Swapping side chains on a minibinder for a winged helix-turn-helix protein

The target, a winged helix-turn-helix domain-containing protein from unclassified Candidatus Micrarchaeota, or possibly one domain of it: MVSIEQYFGECAGVIWRALNGKAPQSLSQLSRSTKLSPARLNAGLGWLAREGKLQVDGDAPLRYRFSLK

The starting design, a 94-residue helical minibinder: SEEEVAEAEEQLKIFEYFAKELEEEAGGNKSIKKSIKKAKKRIELYAKYVEELEENDDDDDEDEKEKILYILFRLSFKINLMLLDILDEIKEQQ

Predicted complex (target, then binder):
């Protein structure tokens, strides 16, 4: 098992690269482009949200679109 | 599906591992230990829904399965934020 910081940071980095310079993406789009499991997607998105780097649009999780601030 | 259940069980193991690791790092700090206790209660709730997902993997009710997956997603996100908050608290005591 990796450290908690390494776990969240690595997941966040993969997602950041998938979103950088791109139009807002759904969870499904991010899953396909990052190849991260749902668990790891959630971890990385949480990390980015805590750092204030994540923009979330939509009124329900299935309609959420994620982009970088 | 079997894949969805397996991924939820893996996430549960990760949550339990990190809660244990954070508890060890908290030492005797009562405020941080209370935060960890709150996270553990959410992890227990997550575990109950993983069991429910496993029970509904028979494909009898796709709507009910989707509801459980939605709940697991929201719980997972909340638990992750709680664990990160606790990590920040531990770093500030240092």
């Amino acid at each position: 098992m990796v450290s908690i910081e390494q776990y969240f940071g690595e997941c966040a980095g993969v997602i950041w690269r998938a979103l950088n310079g791109k139009a807002p993406q759904s969870l499904s789009q991010l899953s396909r482009s990052t190849k991260l499991s749902p668990a790891r997607l959630n971890a990385g998105l949480g990390w980015l949200a805590r750092e204030g780097k994540l923009q979330v649009d939509g009124d329900a999780p299935l309609r959420y679109r994620f982009s970088l601030k | 599906s079997e894949e969805e259940v397996a991924e939820a069980e893996e996430q549960l193991k990760i949550f339990e591992y990190f809660a244990k690791e954070l508890e060890e790092e908290a030492g005797g700090n009562k405020s941080i230990k209370k935060s960890i206790k709150k996270a553990k209660k959410r992890i227990e709730l997550y575990a109950k829904y993983v069991e429910e997902l496993e029970e509904n993997d028979d494909d009898d009710d796709e709507d009910e399965k989707e509801k459980i997956l939605y709940i697991l997603f929201r719980l997972s996100f909340k638990i992750n934020l709680m664990l990160l908050d606790i990590l920040d608290e531990i770093k500030e005591q240092q």

The site was mostly helical. The binder's first helix lay against target Met1, Ile4, Tyr7, Pro38 and Ala39. Its third helix ran from target Pro61, past Leu27, Asn42, Leu45 and Gly46, to Phe8 and Trp47, and formed salt bridges with target Arg50 and Glu5. All structures and binding outcomes here were computed, and none was measured. Each step made one or more swaps in the best design so far, initially the starting design.

Step 1. Relative to the starting design, E7Q/F73M/N80F was predicted to bind worse. Binder Glu7 had rested on target Pro38, Phe73 on Leu27 and Asn42, and Asn80 on Phe8 and Ala43. The variant could not be placed reliably on the target. Losing a ring at 73 or crowding one in at 80 might have hurt, but the swaps could not be judged separately.

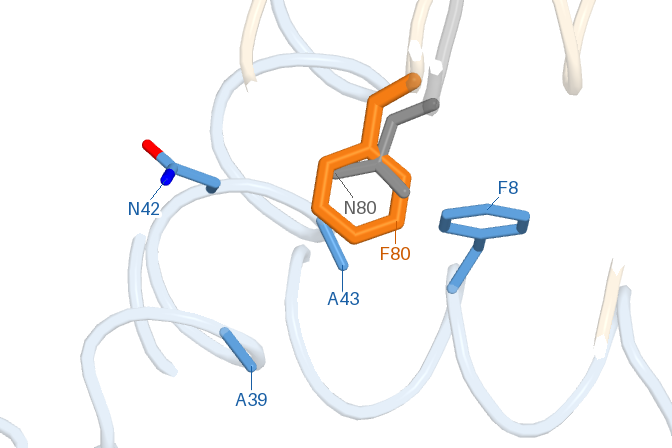
N80F beside target Phe8, Ala39, Asn42 and Ala43, with the old side chain gray, the new one orange and the target's residues blue. These views use one predicted model apiece and draw its polar contacts as dashes; the description keeps to bonds found in a majority of the models.

Step 2. With K41E, the modelled complex seemed about as tightly bound as before. Neither lysine nor glutamate at this position in the binder's second helix kept contact with the target, which probably explains why reversing the charge mattered so little. The starting design stayed.

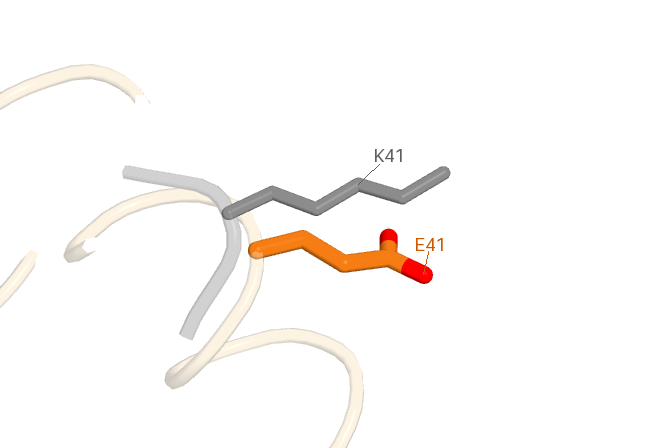
K41E, with no target residue near enough to draw.

Step 3. For Q11M/Y70V/K91N, the predicted consequence was a loss of binding. Binder Gln11 had touched target Ala39, Tyr70 had leaned on Pro61, and Lys91 had paired with Glu5. Asparagine lacks the charge for that salt bridge, but the model gave no dependable arrangement of the complex, so the cause remained open.

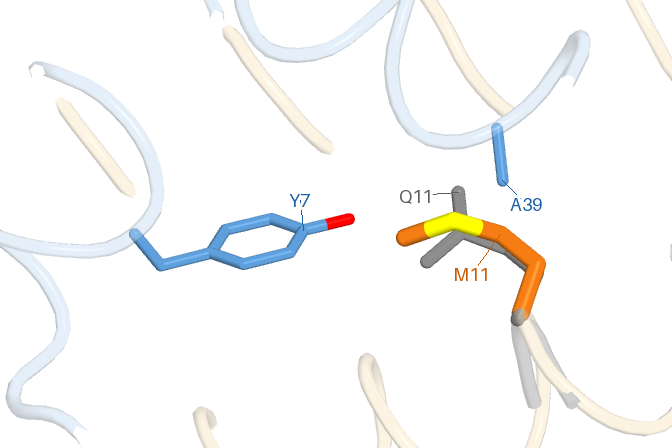
Q11M near target Tyr7 and Ala39.

Step 4. Relative to the starting design, Y70N was predicted to bind far better. Binder Tyr70, in the third helix, had reached only target Pro61. Asn70 kept that contact, met Leu62 and hydrogen-bonded to its backbone. Binder Glu66 also settled against Leu62 and formed a salt bridge with Arg63, while Phe73 traded target Asn42 for Tyr64 and Tyr17 left Met1. The small amide apparently let the helix sit closer while satisfying an exposed backbone group. This became the best design so far.

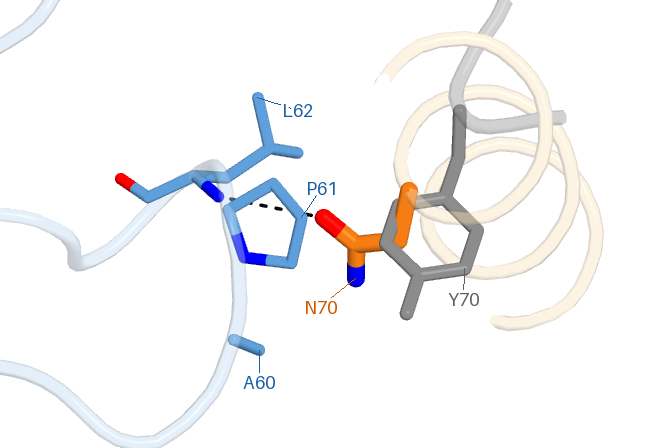
Y70N beside target Ala60, Pro61 and Leu62.

Step 5. With L81K, the modelled complex seemed more loosely bound than the best design so far. Binder Leu81 had covered target Gly46 and Arg50, whereas lysine made no lasting contact, and binder Asn80 lost a hydrogen bond to target Asn42. Glycine leaves a bare patch of helix that leucine can cover, and a positive charge was probably unwelcome beside arginine.

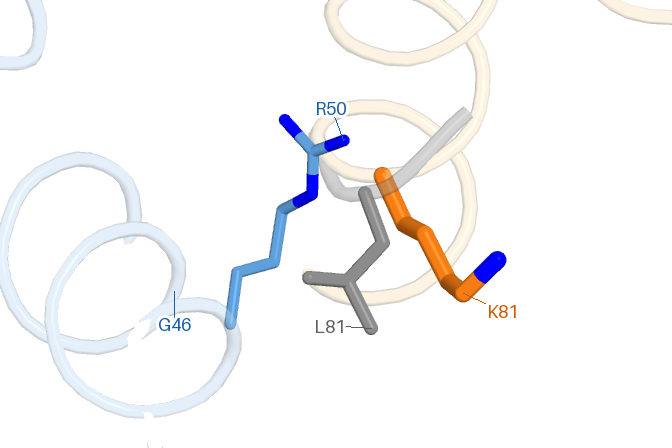
L81K near target Gly46 and Arg50.

Step 6. The predicted effect of Y49H on binding was negligible. Tyrosine and histidine at this position in the binder's second helix both stayed clear of the target, so there was little to gain or lose. Y70N remained the only swap carried forward.

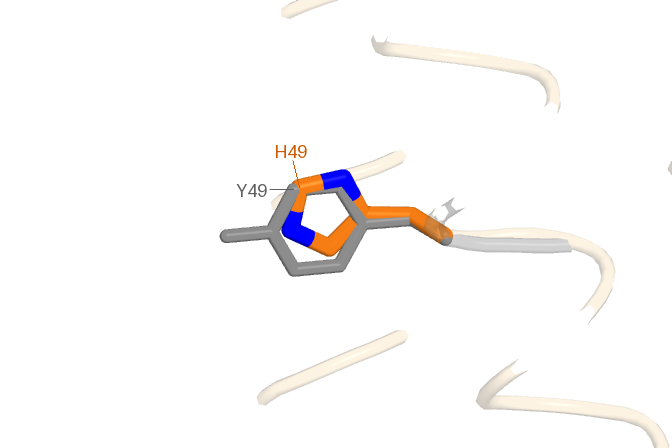
Y49H, with no target residue close enough to show.

Step 7. Relative to the best design so far, F77I/L81V/L84K was predicted to bind far worse. Binder Phe77 had spread across target Asn42, Leu45, Gly46 and Ala49, but isoleucine reached only Asn42. Val81 still met Gly46 and Arg50. Lys84 stayed against Trp47 and Arg50 but lacked leucine's contact with Phe8. Binder Asn70 and Asn80 also lost their hydrogen bonds. Together, the swaps seem to have eroded the hydrophobic center of the interface.

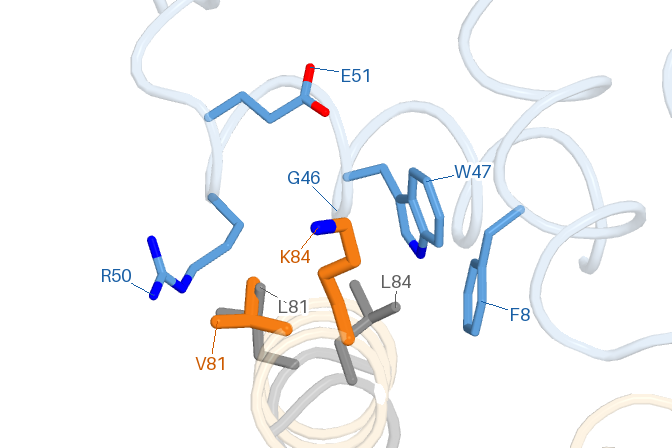
L84K and L81V with target Phe8, Gly46, Trp47, Arg50 and Glu51.

Step 8. With F77P, the modelled complex seemed far more loosely bound. Proline kept none of binder Phe77's contacts, including a backbone hydrogen bond with target Asn42. Farther along, binder Glu66 let go of Leu62 and Arg63, and Asn70 left Pro61. Proline removes the broad ring and tends to kink a helix, which could explain why the damage spread.

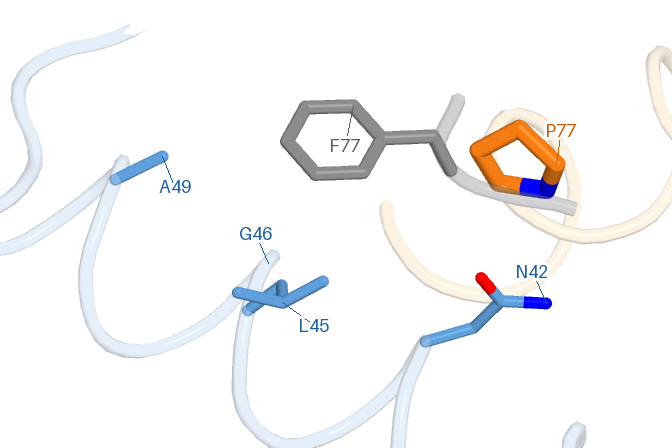
F77P facing target Asn42, Leu45, Gly46 and Ala49.

Step 9. Q11A/R74L/S76L made no appreciable difference to predicted binding. Binder Ala11 only grazed target Ala39, Leu74 lay on Pro61 as arginine had, and Leu76 replaced serine's hydrogen bond to Asn42 with packing. Binder Glu10 gained a hydrogen bond to target Ser37, and Phe73 reached Leu45. Small gains and losses may have cancelled, and the swaps were not kept.

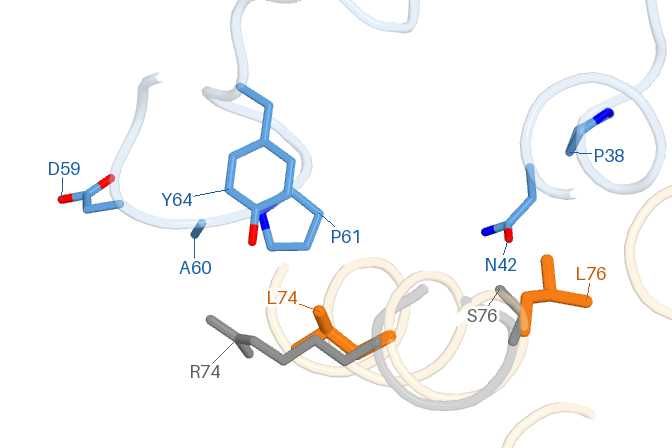
R74L and S76L with target Pro38, Asn42, Pro61 and Tyr64.

Step 10. Relative to the best design so far, E7Q/E66I/S76Y was predicted to bind far worse. Binder Glu7 had touched target Pro38, Glu66 had met Leu62 and Arg63, and Ser76 had hydrogen-bonded to Asn42. No trustworthy placement emerged for the variant. Isoleucine cannot form the Arg63 salt bridge, and tyrosine may have been too bulky where leucine had fitted, but neither was tested alone.

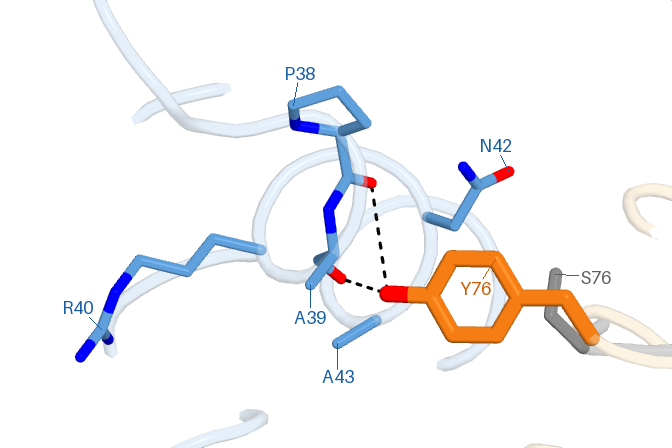
S76Y near target Pro38, Ala39, Arg40, Asn42 and Ala43.

Step 11. With E7L/F18I/N80V, the modelled complex seemed more loosely bound. Binder Leu7 stayed on target Pro38, and Ile18 kept Ile4 and Tyr7 while adding Phe8. Val80 nestled against Phe8, Asn42 and Ala43 but could not keep asparagine's hydrogen bond to Asn42. Binder Phe77 lost its backbone bond to that residue too, although Gln11 gained a hydrogen bond there. The added packing may not have repaid the disturbed polar contacts.

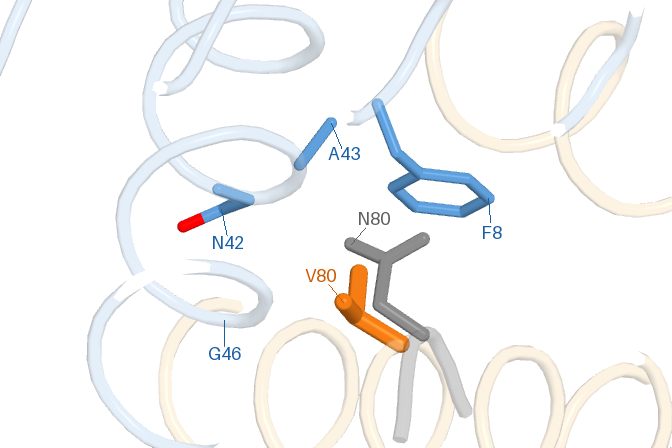
N80V among target Phe8, Asn42, Ala43 and Gly46.

Step 12. For E3Q, the prediction was essentially no change in binding. The swap removed a charge near the start of the binder's first helix, where neither side chain engaged the target. It was not kept.

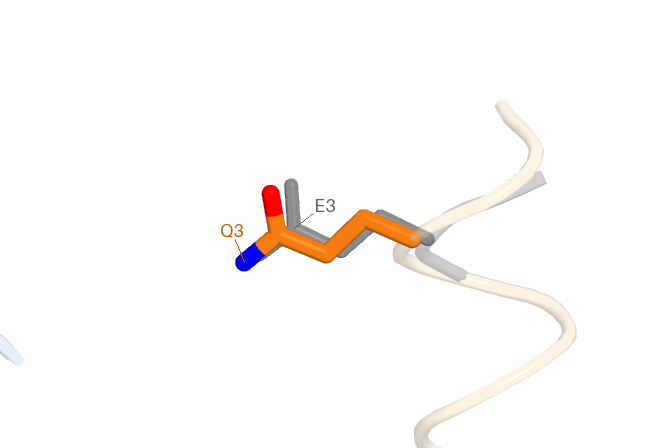
E3Q, with no target residue within drawing range.

Step 13. Relative to the best design so far, E7N was predicted to bind about the same. Asparagine rested on target Pro38 just as binder Glu7 had, suggesting that this contact needed neither glutamate's length nor its charge. The best design so far again stayed unchanged.

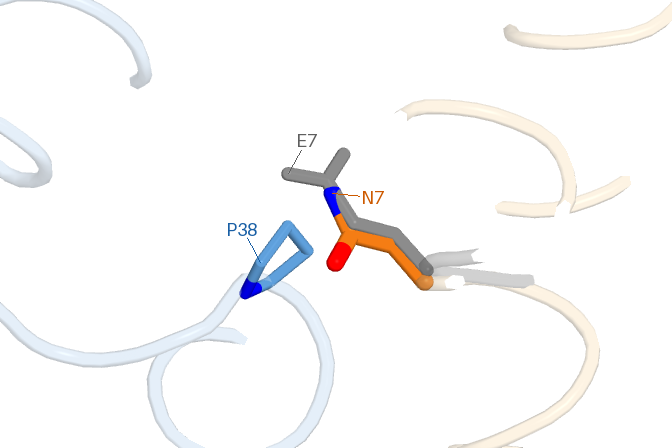
E7N beside target Pro38.

Step 14. With E7D/Q11A/L83I, the modelled complex seemed more tightly bound. Binder Asp7 and Ala11 kept the contacts with target Pro38 and Ala39, while Ile83 reached Phe8, which leucine had not steadily touched. Binder Glu10 gained a hydrogen bond to target Ser37, and Leu69 met Leu62. Shorter side chains on the first helix and extra hydrophobic packing may both have helped, though no swap could be credited alone. All three joined Y70N in the best design so far.

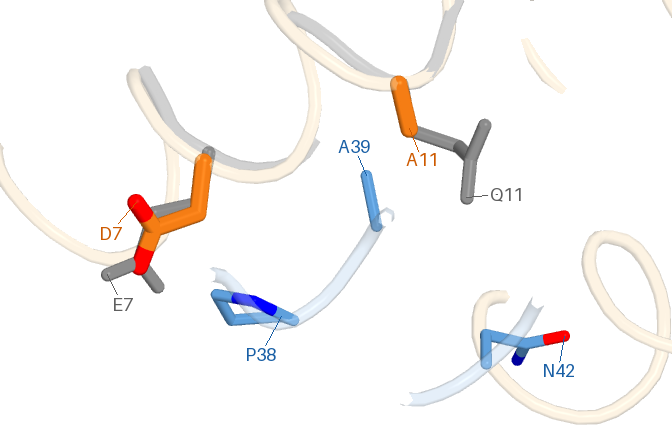
Q11A and E7D with target Pro38, Ala39 and Asn42.

Step 15. For N70A, the predicted consequence was a loss of binding. Alanine still touched target Pro61 but gave up binder Asn70's packing and hydrogen bond with Leu62. Binder Glu66 lost its salt bridge to Arg63, and Leu69 left Leu62. Small size alone thus seemed insufficient, and the amide probably anchored this end of the interface. Asn70 was retained.

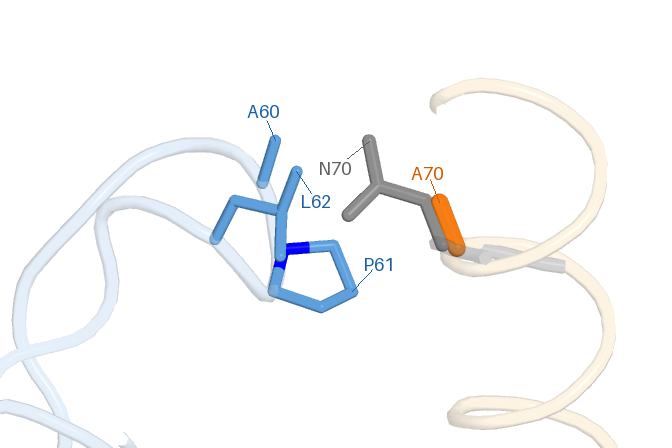
N70A next to target Ala60, Pro61 and Leu62.

Step 16. Relative to the best design so far, I14E/F18H/L81A was predicted to bind worse. Binder Glu14 kept isoleucine's contact with target Tyr7, adding a hydrogen bond to it and a salt bridge to Arg40. However, His18 held Tyr7 without reaching Ile4, and Ala81 no longer covered Gly46 and Arg50, keeping only a backbone hydrogen bond with the arginine. Binder Phe73 and Phe77 also loosened their hold on Asn42. The new polar contacts apparently could not offset the lost packing.

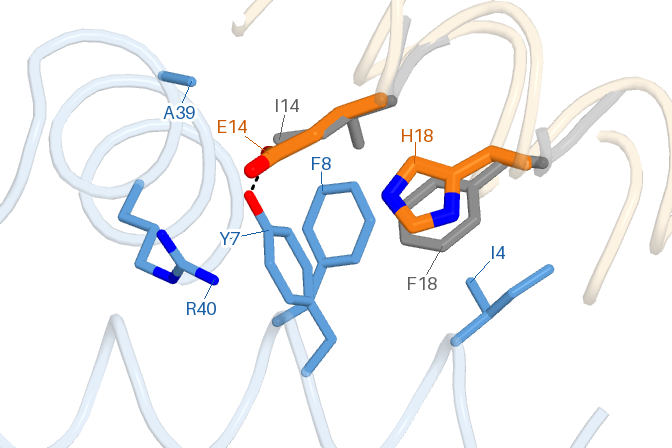
F18H and I14E with target Ile4, Tyr7, Phe8 and Arg40.

Step 17. With L87N, the modelled complex seemed about as tightly bound. Binder Leu87 had lain against target Ile4 and Glu5, and asparagine stayed on Ile4 while hydrogen-bonding to Glu5. Binder Ile83 reached Ile4, and Leu84 lost a backbone hydrogen bond with Arg50. This partly polar edge seemed to accept either chemistry, and leucine was retained.

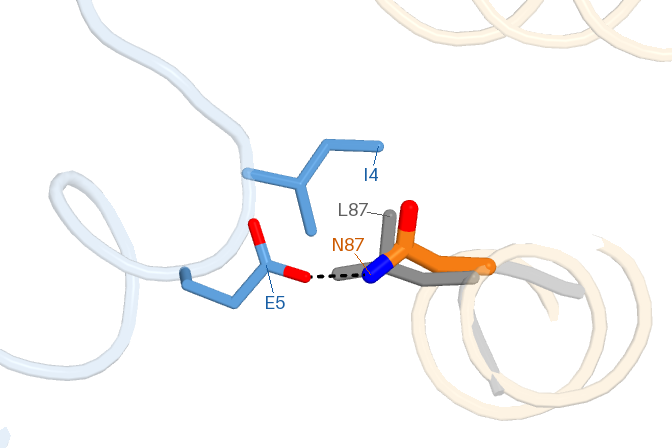
L87N beside target Ile4 and Glu5.

Step 18. The predicted effect of I71K on binding was negligible. Although it neighbored binder Asn70 in the third helix, position 71 made no sustained contact with the target as isoleucine or lysine. The swap was not kept.

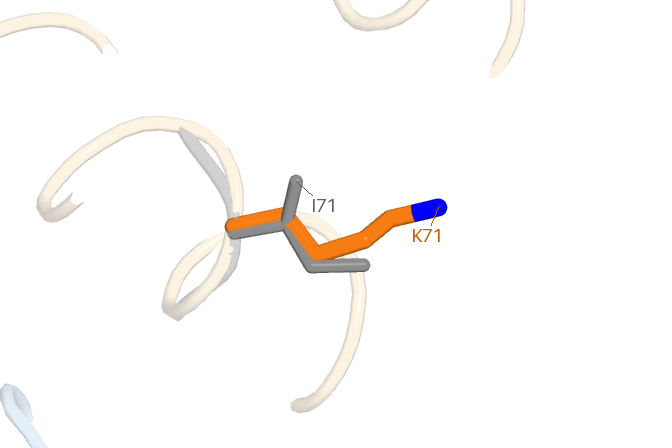
I71K, with no target residue near enough to appear.

The best design overall came from step 14 and carried E7D/Q11A/Y70N/L83I. It was predicted to bind far better than the starting design, and its interface was modelled with confidence.

Its sequence: SEEEVADAEEALKIFEYFAKELEEEAGGNKSIKKSIKKAKKRIELYAKYVEELEENDDDDDEDEKEKILNILFRLSFKINLMILDILDEIKEQQ

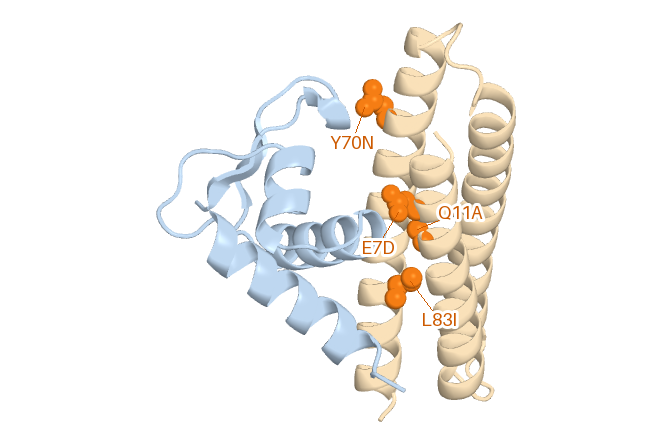
The whole final complex, with the target pale blue, the binder pale orange and the side chains that differ from the start as orange spheres.

The predictions favored a hydrophobic center on the binder's third helix: a broad ring at 77 over target Asn42, Leu45 and Gly46, and leucine at 81 against Gly46 and Arg50. At 70 they favored asparagine, small and able to bond with the target's Leu62 backbone, over tyrosine or alanine.

Support for the other positions was less direct. The favored design kept Phe73 on target Leu27 and Tyr64, Ile83 and Leu84 on Phe8, and Asn80 bonded to Asn42. Its first helix offered hydrophobic Ile14 and Phe18 to the target's Ile4 and Tyr7 patch, and short side chains at 7 and 11 to Pro38 and Ala39. Complementary charges lined the rim, with binder Glu66 meeting Arg63, Asp85 and Asp88 meeting Arg50, and Lys91 meeting Glu5.

The predictions argued against proline at 77, lysine at 81, and combinations that thinned the hydrophobic center or introduced bulky rings near target Asn42. Swaps at binder positions 3, 41, 49 and 71, which did not engage the target, left predicted binding about where it was.